Side-chain variants of a minibinder against a bacterial nucleotidyl transferase domain protein

The starting design was an 82-residue minibinder that rested its third and fourth helices against a bacterial polymerase nucleotidyl transferase domain-containing protein. All structures and outcomes described here were predicted by computation, and none was measured.

Target sequence: MNRSEILDRLSHYKQRNQEKYRFTRIGIFGSVAKGNADEHSDIDIVVEQNEPDLFLLGCIKTDLEEEFGKPVDIVRFRQNMNTFLKNRILQEAVCV

Starting design: MSKEEEFYELATKYFSKEQVDSLMKGPDGNPLSEKQIEEVLKANKSMQKVFKDKKNKKKLRKFIKKIFKNVAFEVGYDLKNQ

Backbone model:
Amino acid sequence: MNRSEILDRLSHYKQRNQEKYRFTRIGIFGSVAKGNADEHSDIDIVVEQNEPDLFLLGCIKTDLEEEFGKPVDIVRFRQNMNTFLKNRILQEAVCV
Amino acid sequence: MSKEEEFYELATKYFSKEQVDSLMKGPDGNPLSEKQIEEVLKANKSMQKVFKDKKNKKKLRKFIKKIFKNVAFEVGYDLKNQ
Repeated sequence: MNRSEILDRLSHYKQRNQEKYRFTRIGIFGSVAKGNADEHSDIDIVVEQNEPDLFLLGCIKTDLEEEFGKPVDIVRFRQNMNTFLKNRILQEAVCV
Repeated sequence: MSKEEEFYELATKYFSKEQVDSLMKGPDGNPLSEKQIEEVLKANKSMQKVFKDKKNKKKLRKFIKKIFKNVAFEVGYDLKNQ
């Protein structure tokens, strides 16, 4: 599954689930977003939530793992997060 | 029981004591915040409520592991499956 297909599916996922799981933005980062992922690469997902909810984040992770058939790493974006991870997201993220 | 002790007891059901110690200490020497610990404990309560039927034990275990791996990812620590 290529970058374009992942983004298309993620866009449809957002339309179906944004209200239910209460996120405001969702995107990819990492190797898939940079266009250098292989078939064994994880999919890195970033979300923004107005109200932090780790349970709902877990639900999104589970849904997306089923959607893509691959491991998904998910993170909530925030200004006071791990600096290395924050900089990766700021440089790489493609939001839908 | 303190929130840190509750977190430790919960996490060690799914990961080794060494892994949990490393997670709580943080790879940069910045321990998990009290807020992060509270978020995990709150998520555990929600999961227990949703998966209270004993038939869902396997799903509950898988979901709880995902929560811990997500928190580890956020602080830059890789939790390996047990």

The binder's third helix covered Leu54 and Phe55, a hydrophobic pair on a target helix. Its fourth helix ran along that same helix and reached the target strand spanning Asp73 to Arg76, with salt bridges to target Glu65 and Arg78. This design served as the first lead.

The first variant had methionine in place of Phe73, a fourth-helix residue that lay against target Phe29, Asp73, Val75 and Leu85. It ranked lower. No reliable bound arrangement emerged, suggesting that a flexible chain substitutes poorly for a broad ring on this patch.

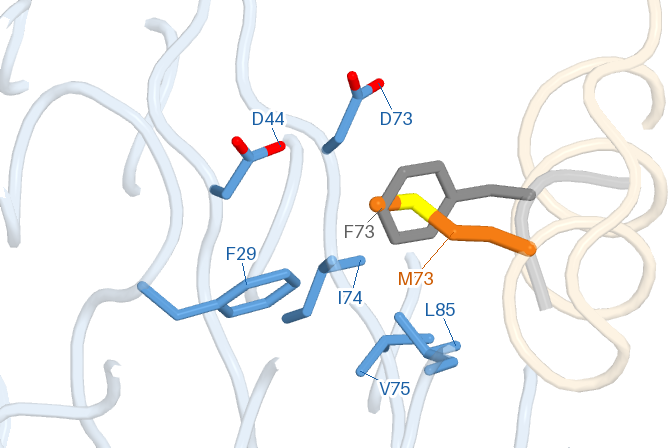
Methionine (orange) in place of binder Phe73 (gray), with target residues including Phe29, Val75 and Leu85 in blue. Throughout, dashed lines are the polar contacts of just the one model drawn; a bond that most other predictions lack is treated as absent in the text.

Tryptophan was tried in place of Val40, which touched target Leu54 from the third helix. The modelled interaction got weaker. The binder's placement became uncertain, possibly because the indole lacked room.

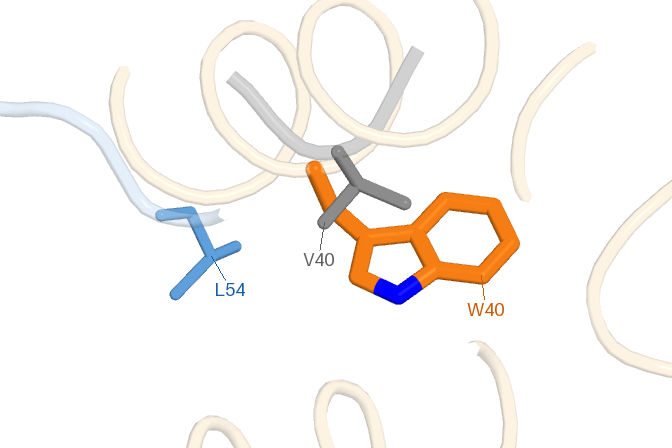
Tryptophan in place of binder Val40, beside target Leu54.

Isoleucine went in place of Asn70, a fourth-helix residue in contact with target Ile74. This variant ranked far higher and became the current lead. Ile70 kept that contact and added target Leu54, Leu57 and Lys61, while binder Glu74 left target Val75 and gained a salt bridge to Arg76. A branched hydrocarbon probably filled the largely nonpolar space between the target's helix and strand better than a polar amide.

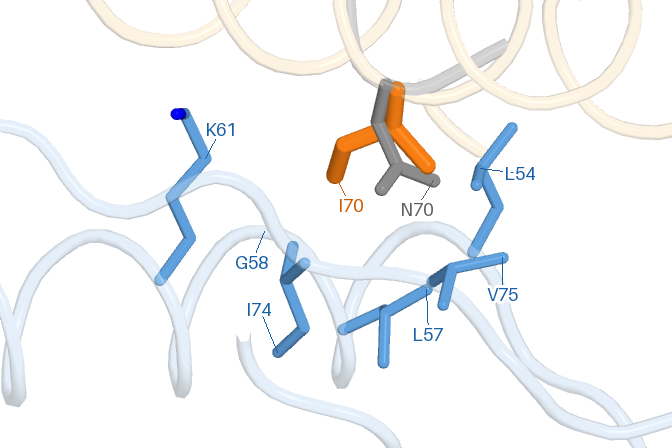
Isoleucine in place of binder Asn70, among target Leu54, Leu57, Lys61 and Ile74.

With Ile70 carried forward, valine was put in place of Glu74, which paired with target Arg76 and Arg78 from the fourth helix. The variant ranked far lower. Valine touched only target Val75, and binder Glu39 also lost a salt bridge to target Arg76. The arginines appeared to favor an acidic partner.

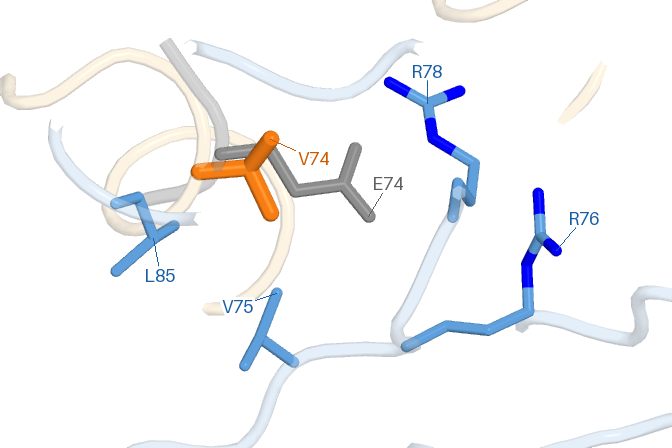
Valine in place of binder Glu74, near target Val75, Arg76 and Arg78.

One variant combined glutamate in place of Val40, beside target Leu54, with leucine in place of Glu74, the partner of those arginines. The modelled interaction became much weaker, and no dependable pose was found. Either a charge beside a hydrophobic residue or the removal of salt bridges could have contributed.

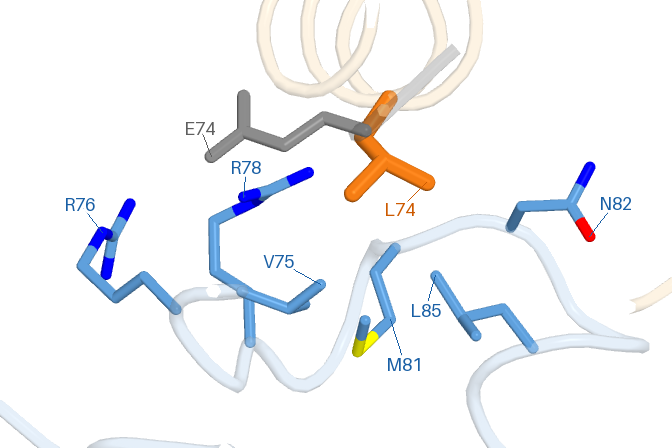
Leucine in place of binder Glu74, near target Val75, Arg76 and Arg78.

Tyrosine was placed at Lys66 on the fourth helix, where lysine touched target Lys61, hydrogen-bonded to Thr62 and formed a salt bridge with Glu65. It ranked lower. Tyrosine met all three, but a hydrogen bond replaced the salt bridge, and binder Ile70 lost contact with target Lys61. The missing charge was a plausible cause.

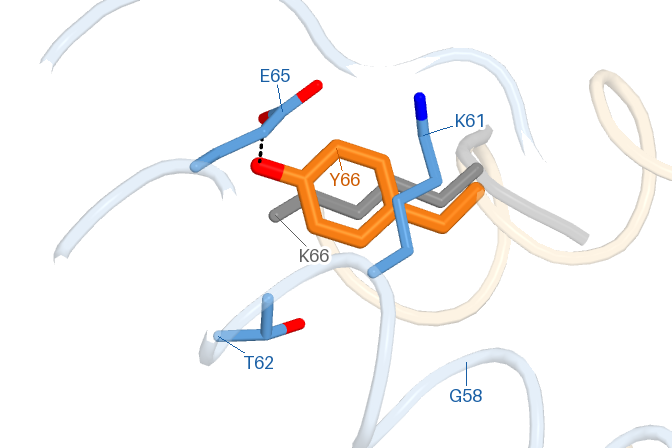
Tyrosine in place of binder Lys66, with target Lys61, Thr62 and Glu65.

Tryptophan in place of Ala43 enlarged a third-helix residue that sat against target Leu54 and Phe55. The variant ranked far below the current lead. Tryptophan touched both, but binder Ser46 came away from target Phe55, binder Ile70 from target Leu54, and binder Glu39 from target Arg76. Its bulk probably wedged the surfaces apart.

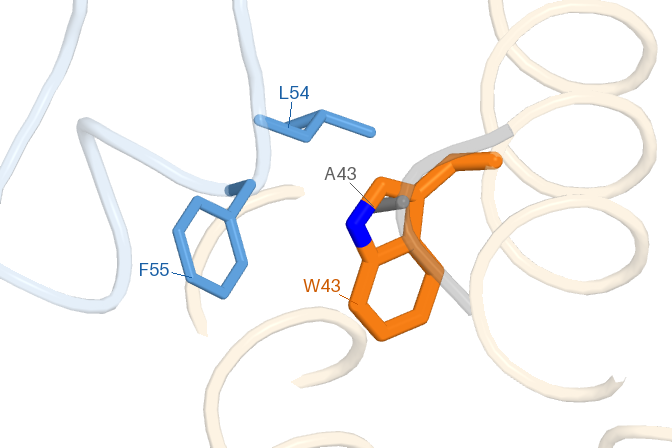
Tryptophan in place of binder Ala43, against target Leu54 and Phe55.

Valine in place of Lys66, the partner of target Glu65, was paired with phenylalanine in place of Val71, which touched target Leu54 from the fourth helix. Together they weakened the modelled interaction. Phe71 still met target Leu54, while Val66 kept only target Lys61. The lost polar bonds may have outweighed contacts gained elsewhere, although neither edit was tested alone.

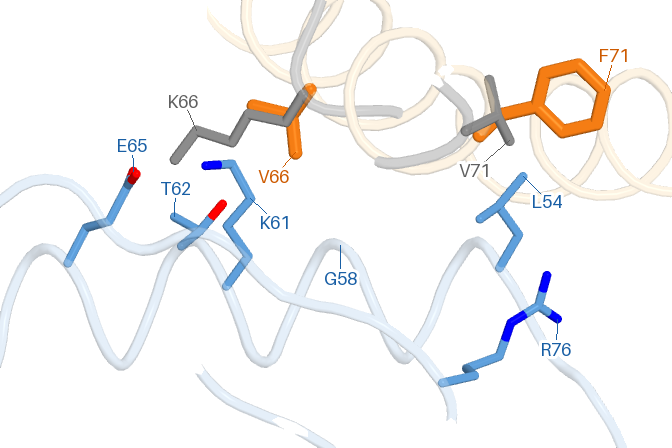
Valine in place of binder Lys66 and phenylalanine in place of Val71, with target Leu54, Lys61, Glu65 and Arg76.

Alanine in place of Met47 came with tyrosine in place of Phe63. Both old residues touched target Phe55, from the third and fourth helices respectively, and Phe63 also met target Gly58 and Cys59. The pair ranked higher and became the current lead. Those contacts persisted, Tyr63 hydrogen-bonded to the backbone of target Phe55, and binder Val50 settled against that residue. The added bond or a closer fit around alanine may have helped, but their effects could not be separated.

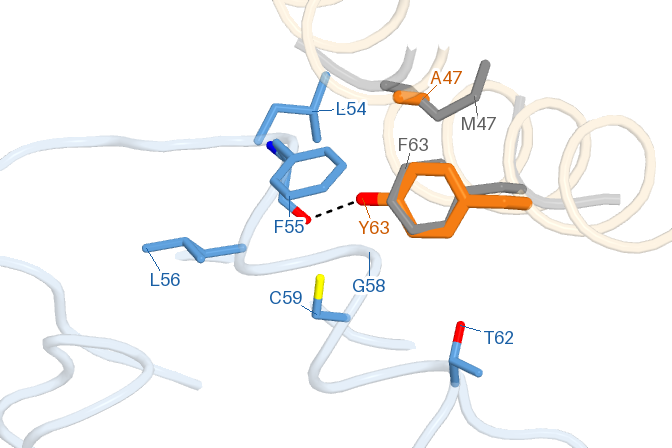
Alanine in place of binder Met47 and tyrosine in place of Phe63, around target Phe55, Gly58 and Cys59.

Leucine was then put in place of Val71, which by now only grazed target Leu54. The variant ranked lower. Leucine made no consistent contact with the target, so the contacts left the decline unexplained.

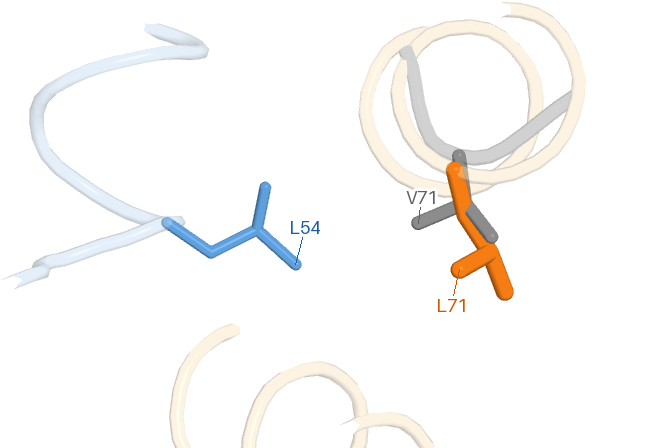
Leucine in place of binder Val71, near target Leu54.

Valine was tried in place of Glu39, which lay against target Leu54 from the third helix. The modelled interaction got much weaker. Valine scarcely reached that leucine. Losing an acid near target Arg76 may also have mattered, although the current lead showed no steady salt bridge there.

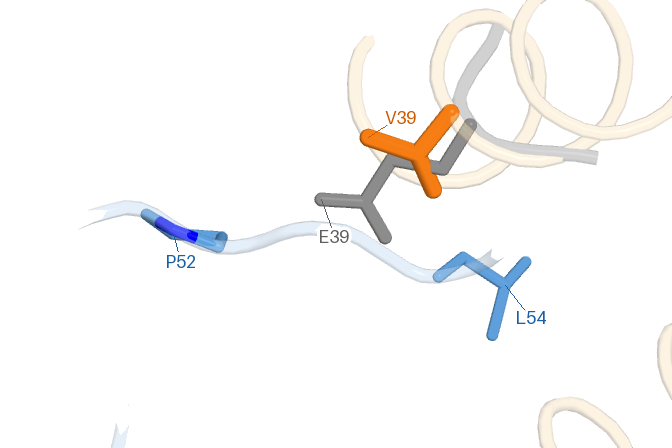
Valine in place of binder Glu39, near target Pro52 and Leu54.

Lysine went in place of Ser46, a third-helix neighbor of target Phe55. It ranked higher and was carried forward in the current lead. Lysine touched the same residue, leaving the gain without a clear explanation, though its longer chain may have covered the ring more fully.

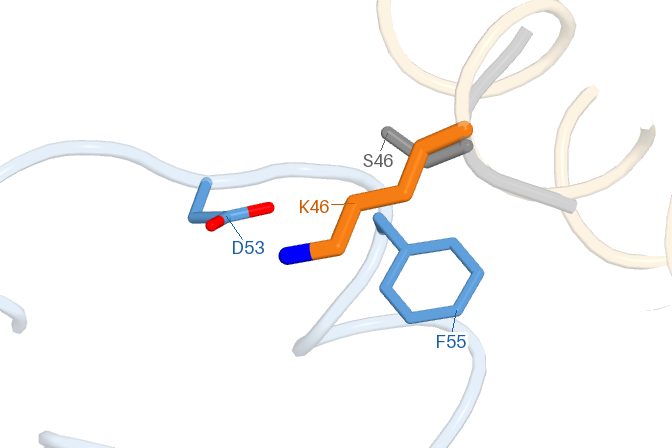
Lysine in place of binder Ser46, with target Asp53 and Phe55.

Arginine in place of Tyr63 altered the residue that lay over target Phe55, Gly58 and Cys59. The ranking was essentially unchanged, and tyrosine was retained. Arginine gave up target Phe55, including the backbone bond, but kept the other two and hydrogen-bonded to target Thr62. One polar contact may have compensated for the other.

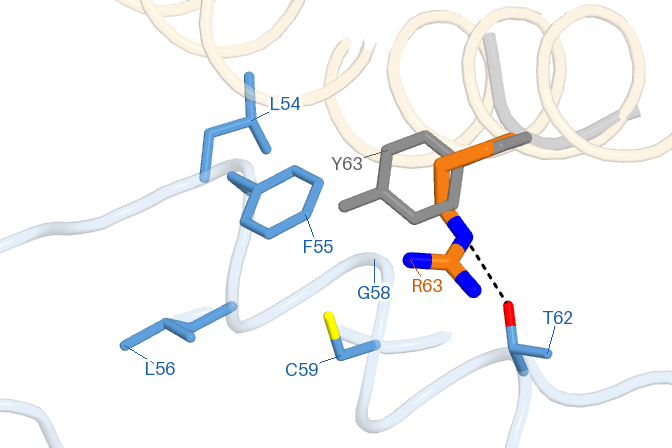
Arginine in place of binder Tyr63, with target Phe55, Gly58, Cys59 and Thr62.

Histidine was put in place of Phe73, still seated against target Phe29, Asp73, Val75 and Leu85. This variant ranked lower. Histidine kept only target Val75, and the salt bridge of binder Glu74 shifted from target Arg78 to Arg76. A smaller, more polar ring probably suited this mostly hydrophobic patch less well.

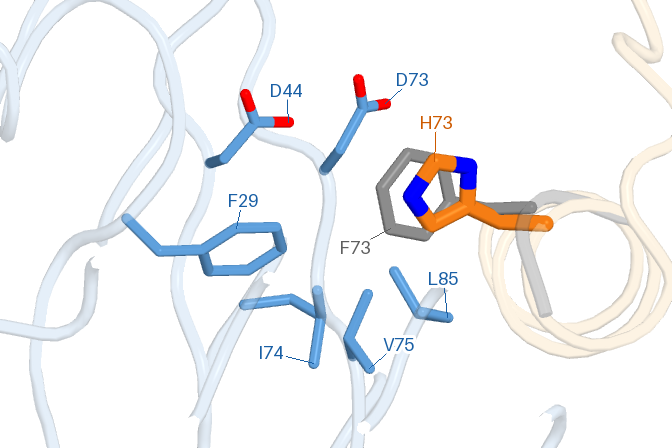
Histidine in place of binder Phe73, among target Phe29, Asp73, Val75 and Leu85.

Aspartate in place of Glu39 shortened the acid beside target Leu54. The modelled interaction stayed about as strong, and the current lead kept glutamate. Aspartate preserved the leucine contact. Set against the valine result, this suggested that charge mattered more than length.

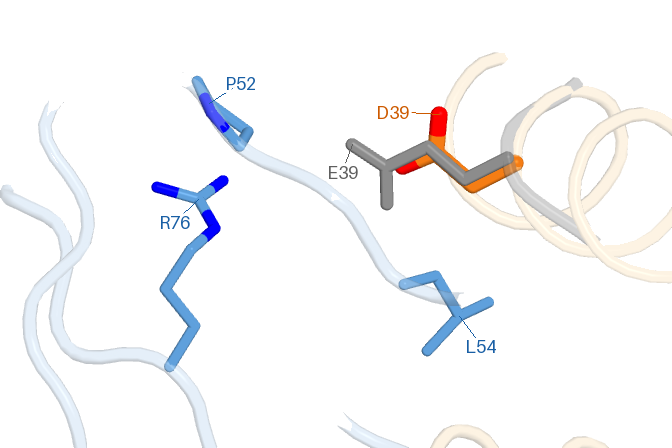
Aspartate in place of binder Glu39, near target Pro52, Leu54 and Arg76.

Leucine was tried in place of Ala43, which faced target Leu54 and Phe55. It ranked far lower, and the binder could not be positioned with confidence. As with tryptophan, the space seemed too tight for a larger side chain.

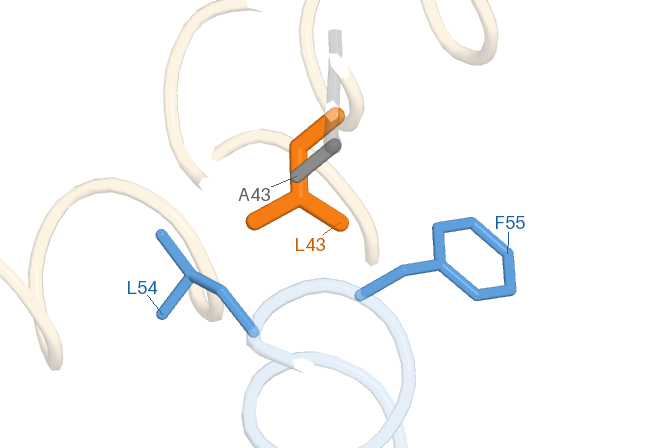
Leucine in place of binder Ala43, laid onto the earlier design's pose beside target Leu54 and Phe55.

Alanine went in place of Lys66, which touched target Lys61 and Thr62 and paired with Glu65. The modelled interaction weakened. Alanine reached only target Lys61, again pointing to a likely role for the salt bridge.

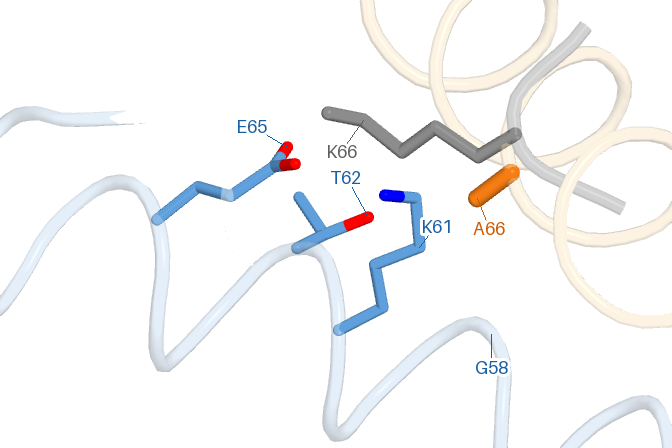
Alanine in place of binder Lys66, with target Lys61, Thr62 and Glu65.

Tryptophan in place of Lys66 and phenylalanine in place of Glu74 put aromatic rings where the partners of target Glu65 and Arg78 had been. The variant ranked far lower and gave no trustworthy pose. Removing both salt bridges was a plausible reason, though added bulk could also have interfered.

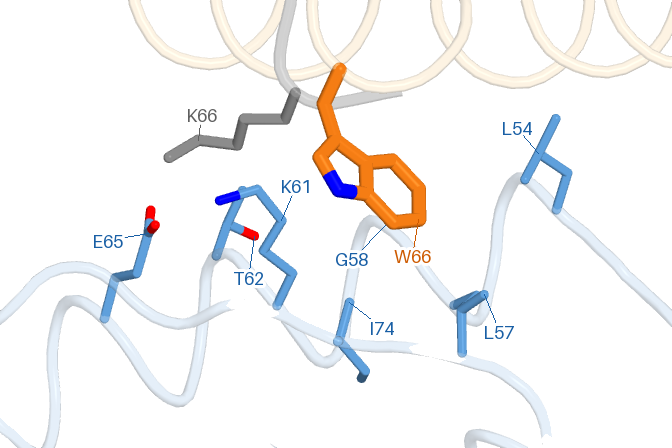
Tryptophan in place of binder Lys66, with target residues including Lys61, Thr62 and Glu65.

The best design overall carried Lys46, Ala47, Tyr63 and Ile70. It ranked far above the starting design, and its interface was predicted with confidence.

Final design: MSKEEEFYELATKYFSKEQVDSLMKGPDGNPLSEKQIEEVLKANKKAQKVFKDKKNKKKLRKYIKKIFKIVAFEVGYDLKNQ

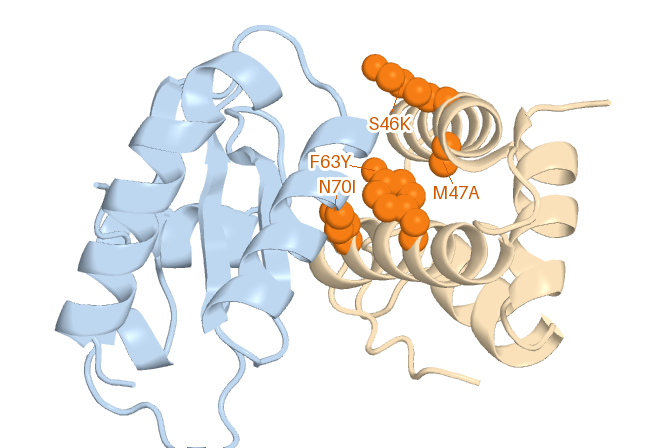
The final complex, with the target in pale blue, the binder in pale orange and side chains that differ from the start as orange spheres.

Against this target, the predictions favored a hydrophobic center flanked by charged residues. At the center, binder position 70 did well with isoleucine reaching between target Leu54, Leu57 and Ile74, and position 73 with phenylalanine against target Phe29, Val75 and Leu85. Around target Phe55, they favored a small alanine at binder position 43, lysine at 46, and alanine at 47 together with tyrosine at 63, where arginine served about equally. At the flanks, they preferred an acid at binder position 39, lysine at 66 facing target Glu65, and glutamate at 74 facing the target's arginines. They disfavored extra bulk at binder positions 40, 43 and 71, a flexible or polar substitute at 73, and uncharged side chains at 39, 66 or 74.